The site on the sterol-binding domain protein posed a problem of fitting one largely nonpolar surface to another. Its mostly helical face presented methionines, a phenylalanine and aliphatic side chains, interspersed with threonines. Such a surface offers few directional bonds to hold a partner in register, and the partner here was a helical minibinder of 69 residues.

Target sequence: MSNNTLEKLKARFNPEAAKGMNEVFQFHFSDAGSYYLNIQDGTLDVQEGEHDDPSVSLSLTTDTLKGIMSGDINGMTAFMTGKLKATGNVMLATKLTSLFPSE

Starting binder sequence: HLSYAKLAALLWLAFEINPKLSAEELYRRFLEDFEEVFREEGTTPEDYGMSVEDFEREFYEVLREVRAQ

Modelled complex:
Amino acid sequence: MSNNTLEKLKARFNPEAAKGMNEVFQFHFSDAGSYYLNIQDGTLDVQEGEHDDPSVSLSLTTDTLKGIMSGDINGMTAFMTGKLKATGNVMLATKLTSLFPSE
Amino acid sequence: HLSYAKLAALLWLAFEINPKLSAEELYRRFLEDFEEVFREEGTTPEDYGMSVEDFEREFYEVLREVRAQ
């Protein structure tokens, strides 16, 4: 894993929030490549590449993701200014702060 | 049409740090951010085929769904 922002996110994973969840979060980083988070009932597996059937897909830069997860960038602002694209079951994005709580 | 307004509300709420504020307070803050983005980008809700009332309706619907999960 060579993506520093994603490594920091992985370190924040909260298994309790992922209990009963079976979803795939696909990330397309324009500055780093594609990775997906496979969440299965309280576990997290991070893989490089494209998943065949992701639950939700987010396209952005690693800096934009870092800013969003830290609260420095409003996710709606990123979406409306074209810094973030989201497709699929975007309701799952509302769970990211519980899955990866900030300090 | 409605997917844009729904996405805006979802992505605003996904990262809101005070999600337990009243619905009116959350909408007021959403509206302030929403209007600032349009002002800054030089765009309007009409560019997306939607009225401000459509964004309000979608925001409250999304908030209800988020709170039910």
């Amino acid at each position: 894993m060579s993506n520093n922002t994603l490594e920091k996110l992985k370190a924040r994973f909260n298994p309790e929030a992922a209990k009963g969840m079976n979803e795939v979060f696909q990330f397309h980083f324009s500055d780093a490549g594609s990775y997906y988070l496979n969440i299965q009932d309280g576990t997290l597996d991070v893989q490089e590449g494209e998943h065949d059937d992701p639950s939700v897909s987010l396209s952005l830069t690693t800096d934009t993701l870092k800013g969003i997860m830290s609260g420095d960038i409003n996710g709606m602002t990123a979406f409306m200014t074209g810094k973030l694209k989201a497709t699929g079951n975007v309701m799952l994005a509302t769970k990211l702060t519980s899955l990866f709580p900030s300090e | 049409h409605l997917s844009y307004a729904k996405l805006a509300a979802l992505l605003w709420l996904a990262f809101e740090i005070n999600p337990k504020l009243s619905a009116e307070e959350l909408y007021r803050r959403f509206l302030e951010d929403f209007e600032e983005v349009f002002r800054e980008e030089g765009t309007t809700p009409e560019d997306y085929g939607m009225s401000v009332e459509d964004f309000e309706r979608e925001f409250y619907e999304v908030l209800r769904e988020v709170r039910a999960q």

All structures and binding changes came from a computational assessment of predicted interfaces, and none was measured. Each round applied one edit to the template, meaning the best design up to that point. Every edit was made in the binder.

## Round 1: p.Leu7Pro

The edit p.Leu7Pro gave a worse predicted binder. Leu7, in the binder's first helix, had rested against target Phe79 and Val90, whereas the proline variant could not be placed reliably. Proline lacks the amide hydrogen needed for helical hydrogen bonding, so it probably disturbed the helix as well as removing the leucine's packing.

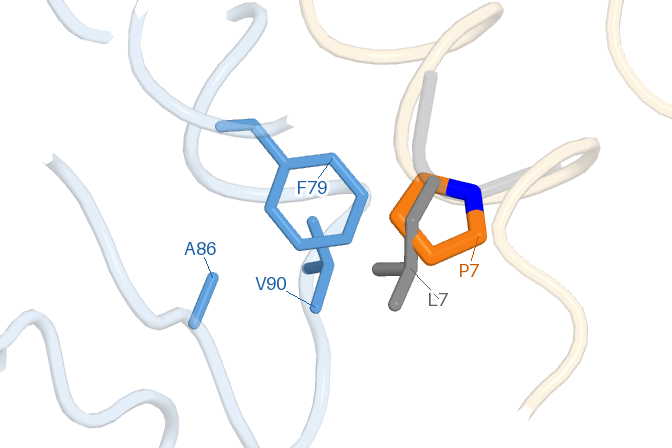
The p.Leu7Pro site, with the old side chain in gray, the new one in orange, and target Phe79, Ala86 and Val90 in blue. Each close-up shows one of several predicted models, with close polar atoms joined by dashes; the text goes by what most predictions agree on, which may be fewer bonds.

## Round 2: p.Leu10Ile

The result of p.Leu10Ile was greatly improved predicted binding, and the variant became the template. Both side chains reached from the first helix to target Val90 and Met91, so the contacts alone did not explain the gain. Isoleucine branches nearer the backbone than leucine, and that shape may have fitted the patch more closely.

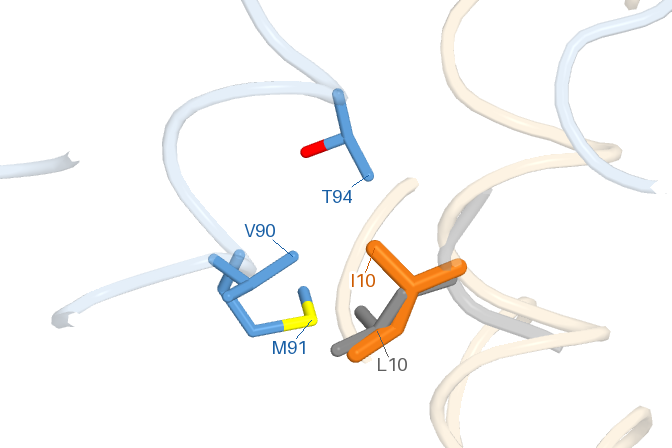
The p.Leu10Ile edit beside target Val90, Met91 and Thr94.

## Round 3: p.Ile10Arg

In terms of predicted binding, p.Ile10Arg was a large step backward from the template. Binder Ile10 had covered target Val90 and Met91, but no dependable complex emerged with arginine. A long, charged side chain was presumably costly to remove from water against these nonpolar partners.

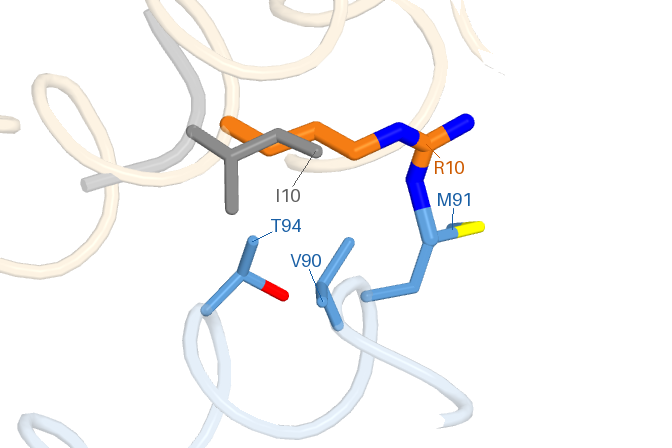
The p.Ile10Arg edit with target Val90, Met91 and Thr94.

## Round 4: p.Ala14Gln

Compared with the template, p.Ala14Gln was predicted to bind far worse. The methyl group of binder Ala14 had lain against target Ala93 and Thr94, where helix met helix, and the variant's placement was uncertain. This close approach probably left too little room for glutamine.

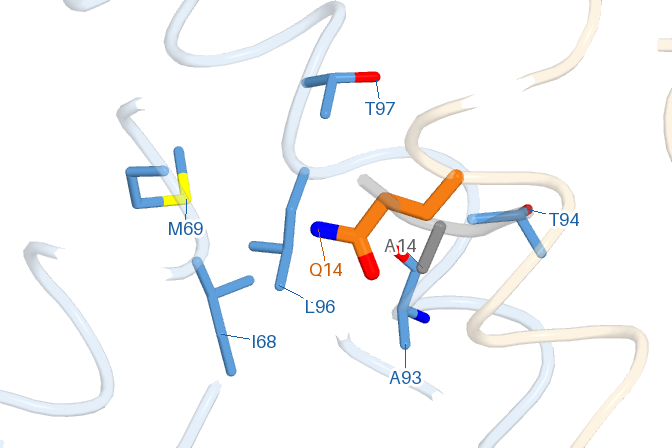
The p.Ala14Gln edit among target residues including Ala93, Thr94, Leu96 and Thr97.

## Round 5: p.Leu11Ile

In the modelled complex, the p.Leu11Ile variant bound less favorably than the template. Leu11, in the binder's first helix, had touched target Gly75, Phe79 and Leu84, and isoleucine no longer reached the glycine. Binder Ala8 also lost target Met76 and binder Phe15 lost target Leu96, although binder Val62 gained target Met91. Branching near the backbone may have shifted how the helix sat, and the exchange that had helped at binder position 10 did not transfer to its neighbor.

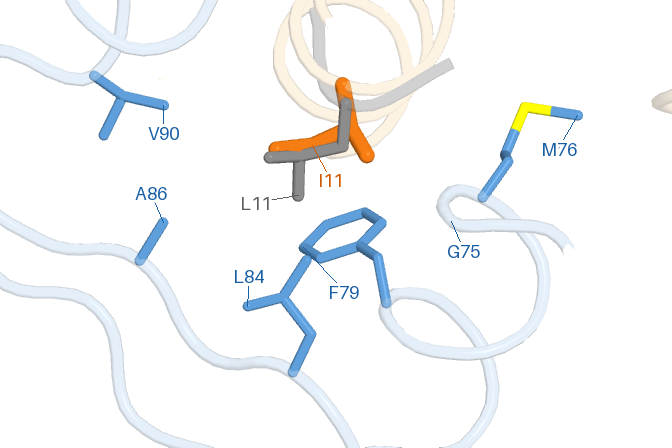
The p.Leu11Ile edit with nearby target residues, including Gly75, Phe79 and Leu84.

## Round 6: p.Ala14Ile

The edit p.Ala14Ile produced a far worse predicted binder. Where alanine had fitted against target Ala93 and Thr94, isoleucine yielded no trustworthy arrangement. Because a nonpolar replacement also fared badly, size seemed a likelier cause than polarity.

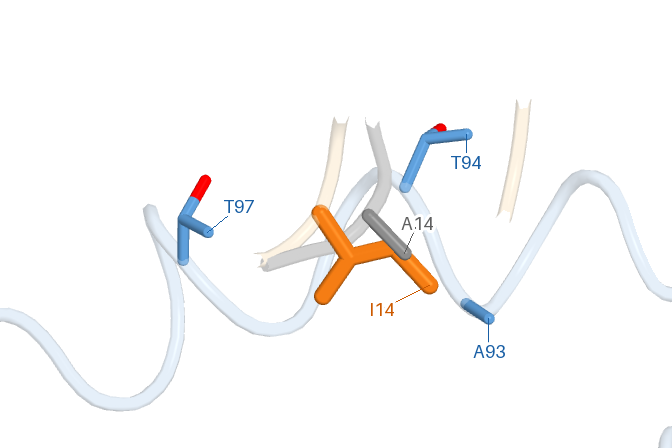
The p.Ala14Ile edit opposite target Ala93, Thr94 and Thr97.

## Round 7: p.Phe15Leu

The outcome of p.Phe15Leu was much poorer computed binding. In the template, the ring of binder Phe15 extended from the first helix to target Ile68, Gly75 and Leu96. The leucine variant had no well-defined position on the target. Leucine is also hydrophobic, but it probably lacked the reach and flat face needed to span these residues.

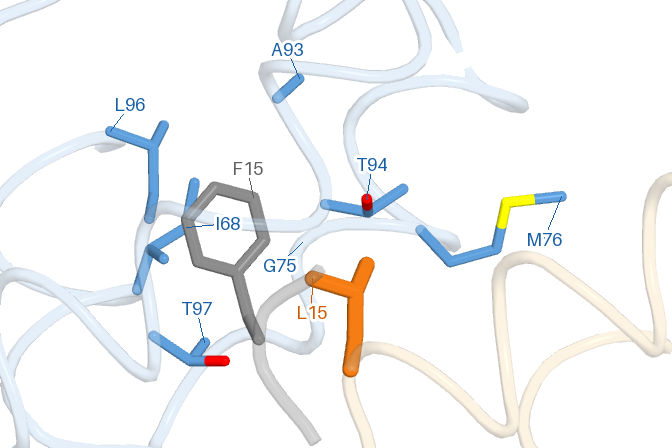
The p.Phe15Leu edit amid target residues including Ile68, Gly75 and Leu96.

## Round 8: p.Ile10Phe

For modelled binding, p.Ile10Phe was a major setback relative to the template. The contact of isoleucine with target Val90 and Met91 gave way to an uncertain complex. Together with the leucine and arginine variants, this suggested that the patch called for a compact shape and that nonpolar character alone was insufficient.

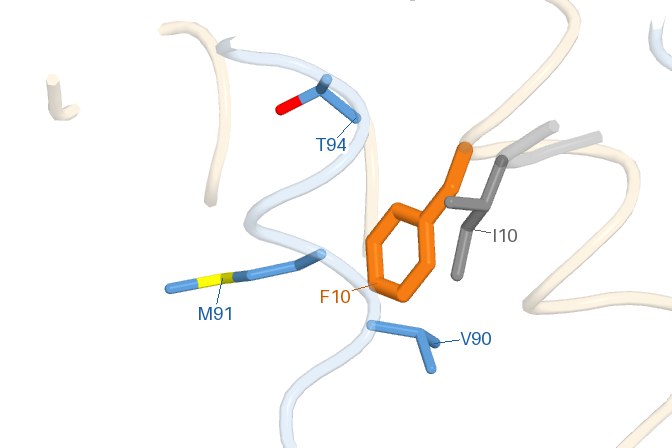
The p.Ile10Phe edit next to target Val90, Met91 and Thr94.

## Round 9: p.Tyr4Trp

Against the template, p.Tyr4Trp was expected to bind worse. Near the start of the binder's first helix, tyrosine and tryptophan both met target Phe79 and Met80. The larger indole may have fitted less comfortably, but the unchanged partners offered no clear explanation.

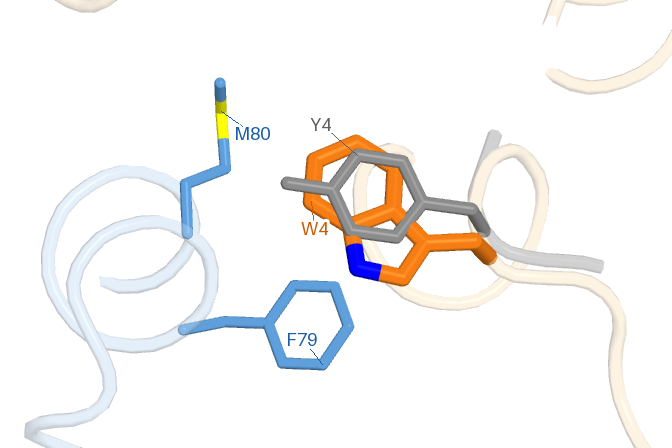
The p.Tyr4Trp edit with target Phe79 and Met80.

## Round 10: p.Leu11Ala

When modelled with the target, the p.Leu11Ala variant bound far less favorably than the template. Binder Leu11 had occupied the space by target Gly75, Phe79 and Leu84, and the alanine variant could not be positioned with confidence. Trimming the side chain to a methyl group probably left a void in the middle of the interface.

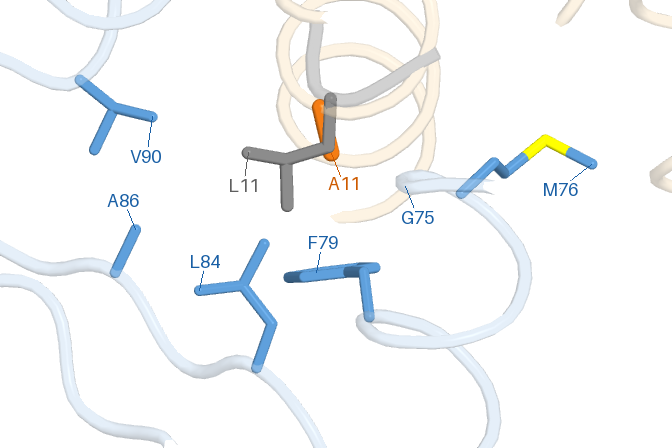
The p.Leu11Ala edit facing target residues including Gly75, Phe79 and Leu84.

## Round 11: p.Phe38Leu

The edit p.Phe38Leu gave a better predicted binder and joined p.Leu10Ile in the template. Phe38, in the binder's second helix, had pressed against target Met80, which leucine only grazed. Elsewhere, binder Leu11 gained target Ala86 and Val90, and binder Trp12 gained target Asn74. Removing bulk from the second helix may have let the first settle more closely, outweighing the local loss.

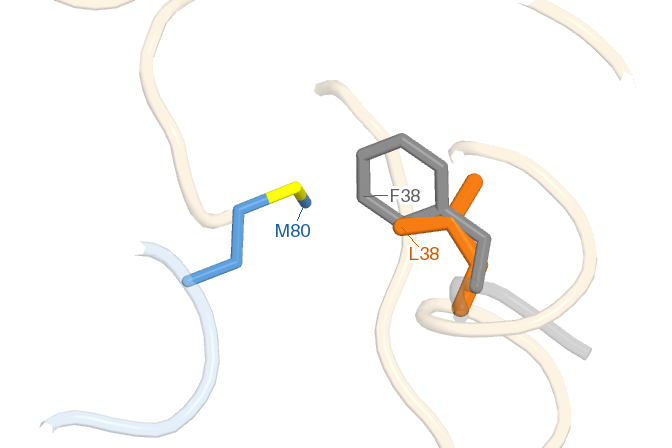
The p.Phe38Leu edit beside target Met80.

## Round 12: p.Ala14Tyr

For p.Ala14Tyr, the prediction was much poorer binding. Alanine had again adjoined target Ala93 and Thr94, while tyrosine left the binding geometry unresolved. Amide, aliphatic and aromatic replacements had all fared badly, consistent with a tight limit on volume.

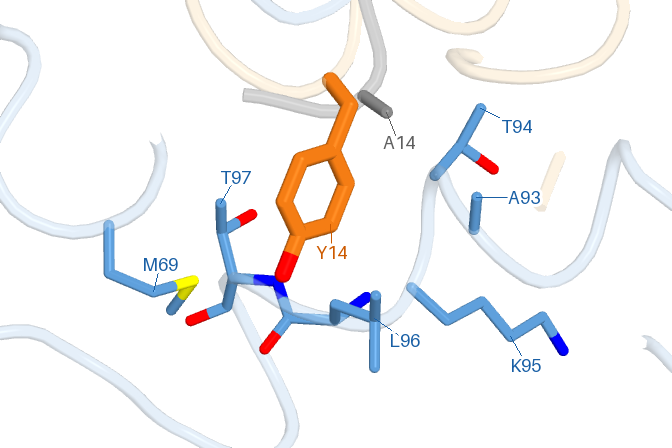
The p.Ala14Tyr variant laid onto the earlier design's pose, with target residues including Ala93, Thr94 and Thr97.

## Round 13: p.Leu2Gln

In predicted binding, p.Leu2Gln was neither a clear gain nor a clear loss, and the template was kept. Leu2, in a binder loop, had touched target Val90, whereas glutamine formed a hydrogen bond to the backbone of target Gly88. Binder Leu11 lost target Ala86, and binder Phe15 lost target Gly75. The new bond may have roughly offset the lost packing.

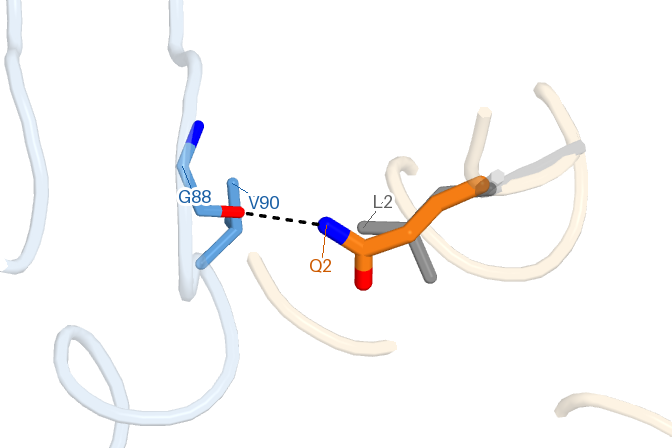
The p.Leu2Gln edit near target Gly88 and Val90.

## Round 14: p.Ile10Leu

Relative to the template, p.Ile10Leu was predicted to bind worse. Restoring the starting residue preserved contact with target Val90 and Met91, so any difference presumably lay in finer details of shape. The preference for isoleucine thus persisted after the change in the second helix.

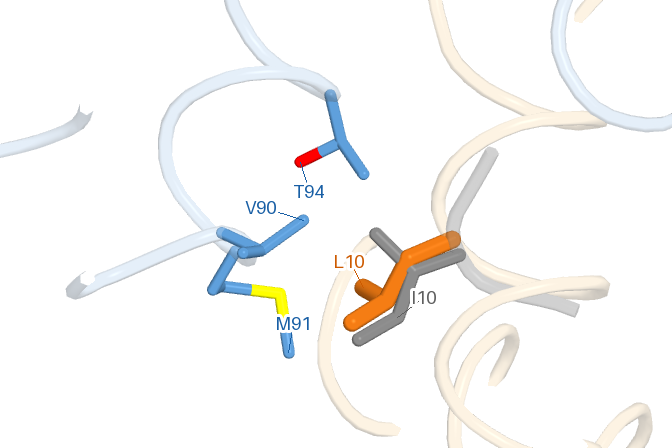
The p.Ile10Leu edit against target Val90, Met91 and Thr94.

## Round 15: p.Ala14Gln

In the computed complex, p.Ala14Gln, now made in a binder carrying Leu38, bound far less favorably than the template. The fit of alanine against target Ala93 and Thr94 was once more replaced by an unreliable placement. The change in the second helix had apparently opened no room here.

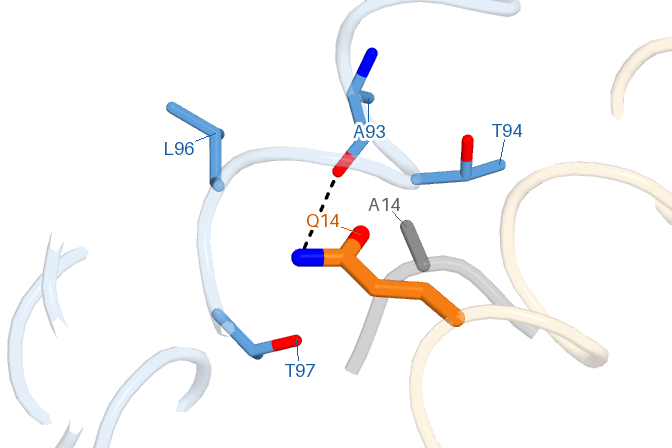
The p.Ala14Gln edit with target Ala93, Thr94, Leu96 and Thr97.

## Round 16: p.Leu11Gln

The edit p.Leu11Gln made a far worse predicted binder. Leucine had contacted target Gly75, Phe79, Leu84, Ala86 and Val90, of which glutamine retained only Phe79. Binder Leu2 and Leu7 also parted from target Val90, and binder Trp12 from target Asn74. A polar amide was probably ill suited to this nonpolar hollow, and the disturbance appeared to spread along the helix.

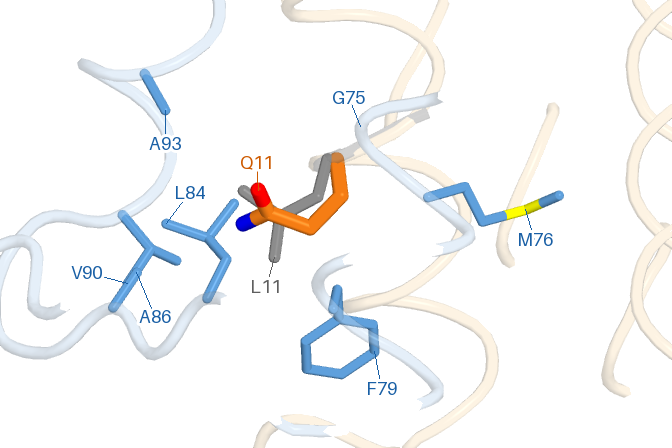
The p.Leu11Gln edit among target residues including Gly75, Phe79, Leu84, Ala86 and Val90.

## Round 17: p.Phe34Leu

The result of p.Phe34Leu was a large improvement in predicted binding, and the edit was carried forward. At this second-helix position, leucine kept the ring's partners, target Met76 and Met80. Binder Phe15 gained target Thr97 and lost target Gly75, while binder Leu11 lost target Ala86 and binder Trp12 lost target Asn74. These exchanges did not readily account for so large a gain, although the smaller side chain may have nested better against the methionines.

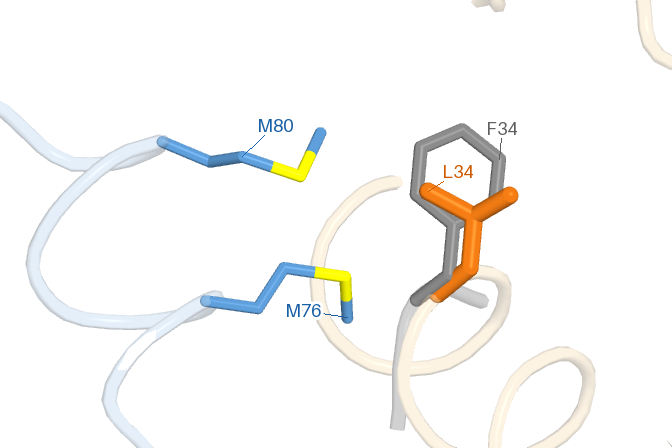
The p.Phe34Leu edit beside target Met76 and Met80.

## Round 18: p.Phe30Arg

In terms of computed binding, p.Phe30Arg was a step backward from the template. Arginine, like phenylalanine, reached target Met76 from the second helix. Binder Leu11 regained target Ala86 and binder Trp12 regained target Asn74, but binder Ala14 lost target Thr94 and binder Phe15 lost target Met69. A charged side chain was plausibly a poorer neighbor for methionine than an aromatic ring.

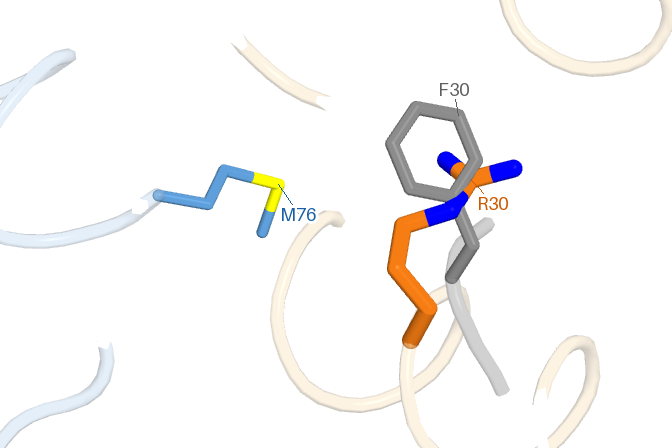
The p.Phe30Arg edit with target Met76.

## Round 19: p.Tyr4Phe

The p.Tyr4Phe variant was predicted to bind about as well as the template, which was retained. Either ring lay against target Phe79 and Met80, suggesting that the tyrosine hydroxyl contributed little.

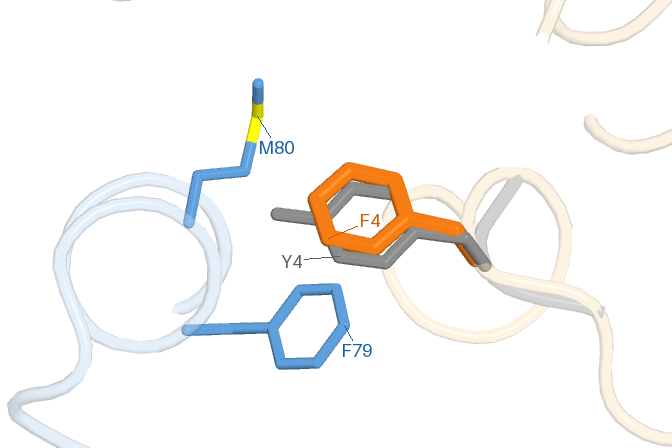
The p.Tyr4Phe edit next to target Phe79 and Met80.

## The final design and the preferences of the site

The best design combined p.Leu10Ile, p.Phe34Leu and p.Phe38Leu. It was predicted to bind far better than the starting design, and its interface was modelled with confidence.

Final binder sequence: HLSYAKLAAILWLAFEINPKLSAEELYRRFLEDLEEVLREEGTTPEDYGMSVEDFEREFYEVLREVRAQ

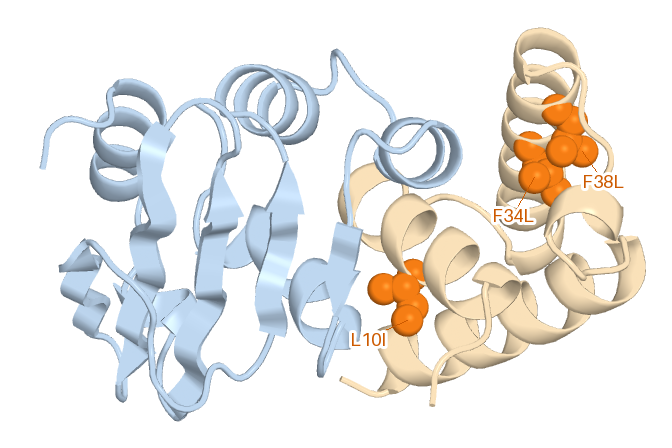
The whole final complex, with the target in pale blue, the binder in pale orange, and side chains that differ from the start as orange spheres.

The predictions favored an interface carried by the binder's first helix, with nonpolar side chains matched in shape to each position. Binder position 10 did best with isoleucine against target Val90 and Met91, and position 11 with leucine against target Phe79, Leu84 and Val90. Binder position 14 favored the small alanine opposite target Ala93 and Thr94, while position 15 favored phenylalanine, which finally spanned target Ile68, Met69, Leu96 and Thr97. Earlier in that helix, leucine was preferred to proline at position 7, and tyrosine or phenylalanine to tryptophan at position 4.

On the binder's second helix, which faced target Met76 and Met80, the predictions favored leucine over phenylalanine at positions 34 and 38, and phenylalanine over arginine at position 30. Hydrogen bonds joined binder Asp33 to target Asn74 and binder Gln69 to target Thr94 and Lys95, although no round tested their worth. Glutamine was tolerated in the binder loop at position 2. The changes that the predictions most strongly disfavored in the binder were added bulk at position 14, arginine or phenylalanine at position 10, a truncated or polar side chain at position 11, and loss of the ring at position 15.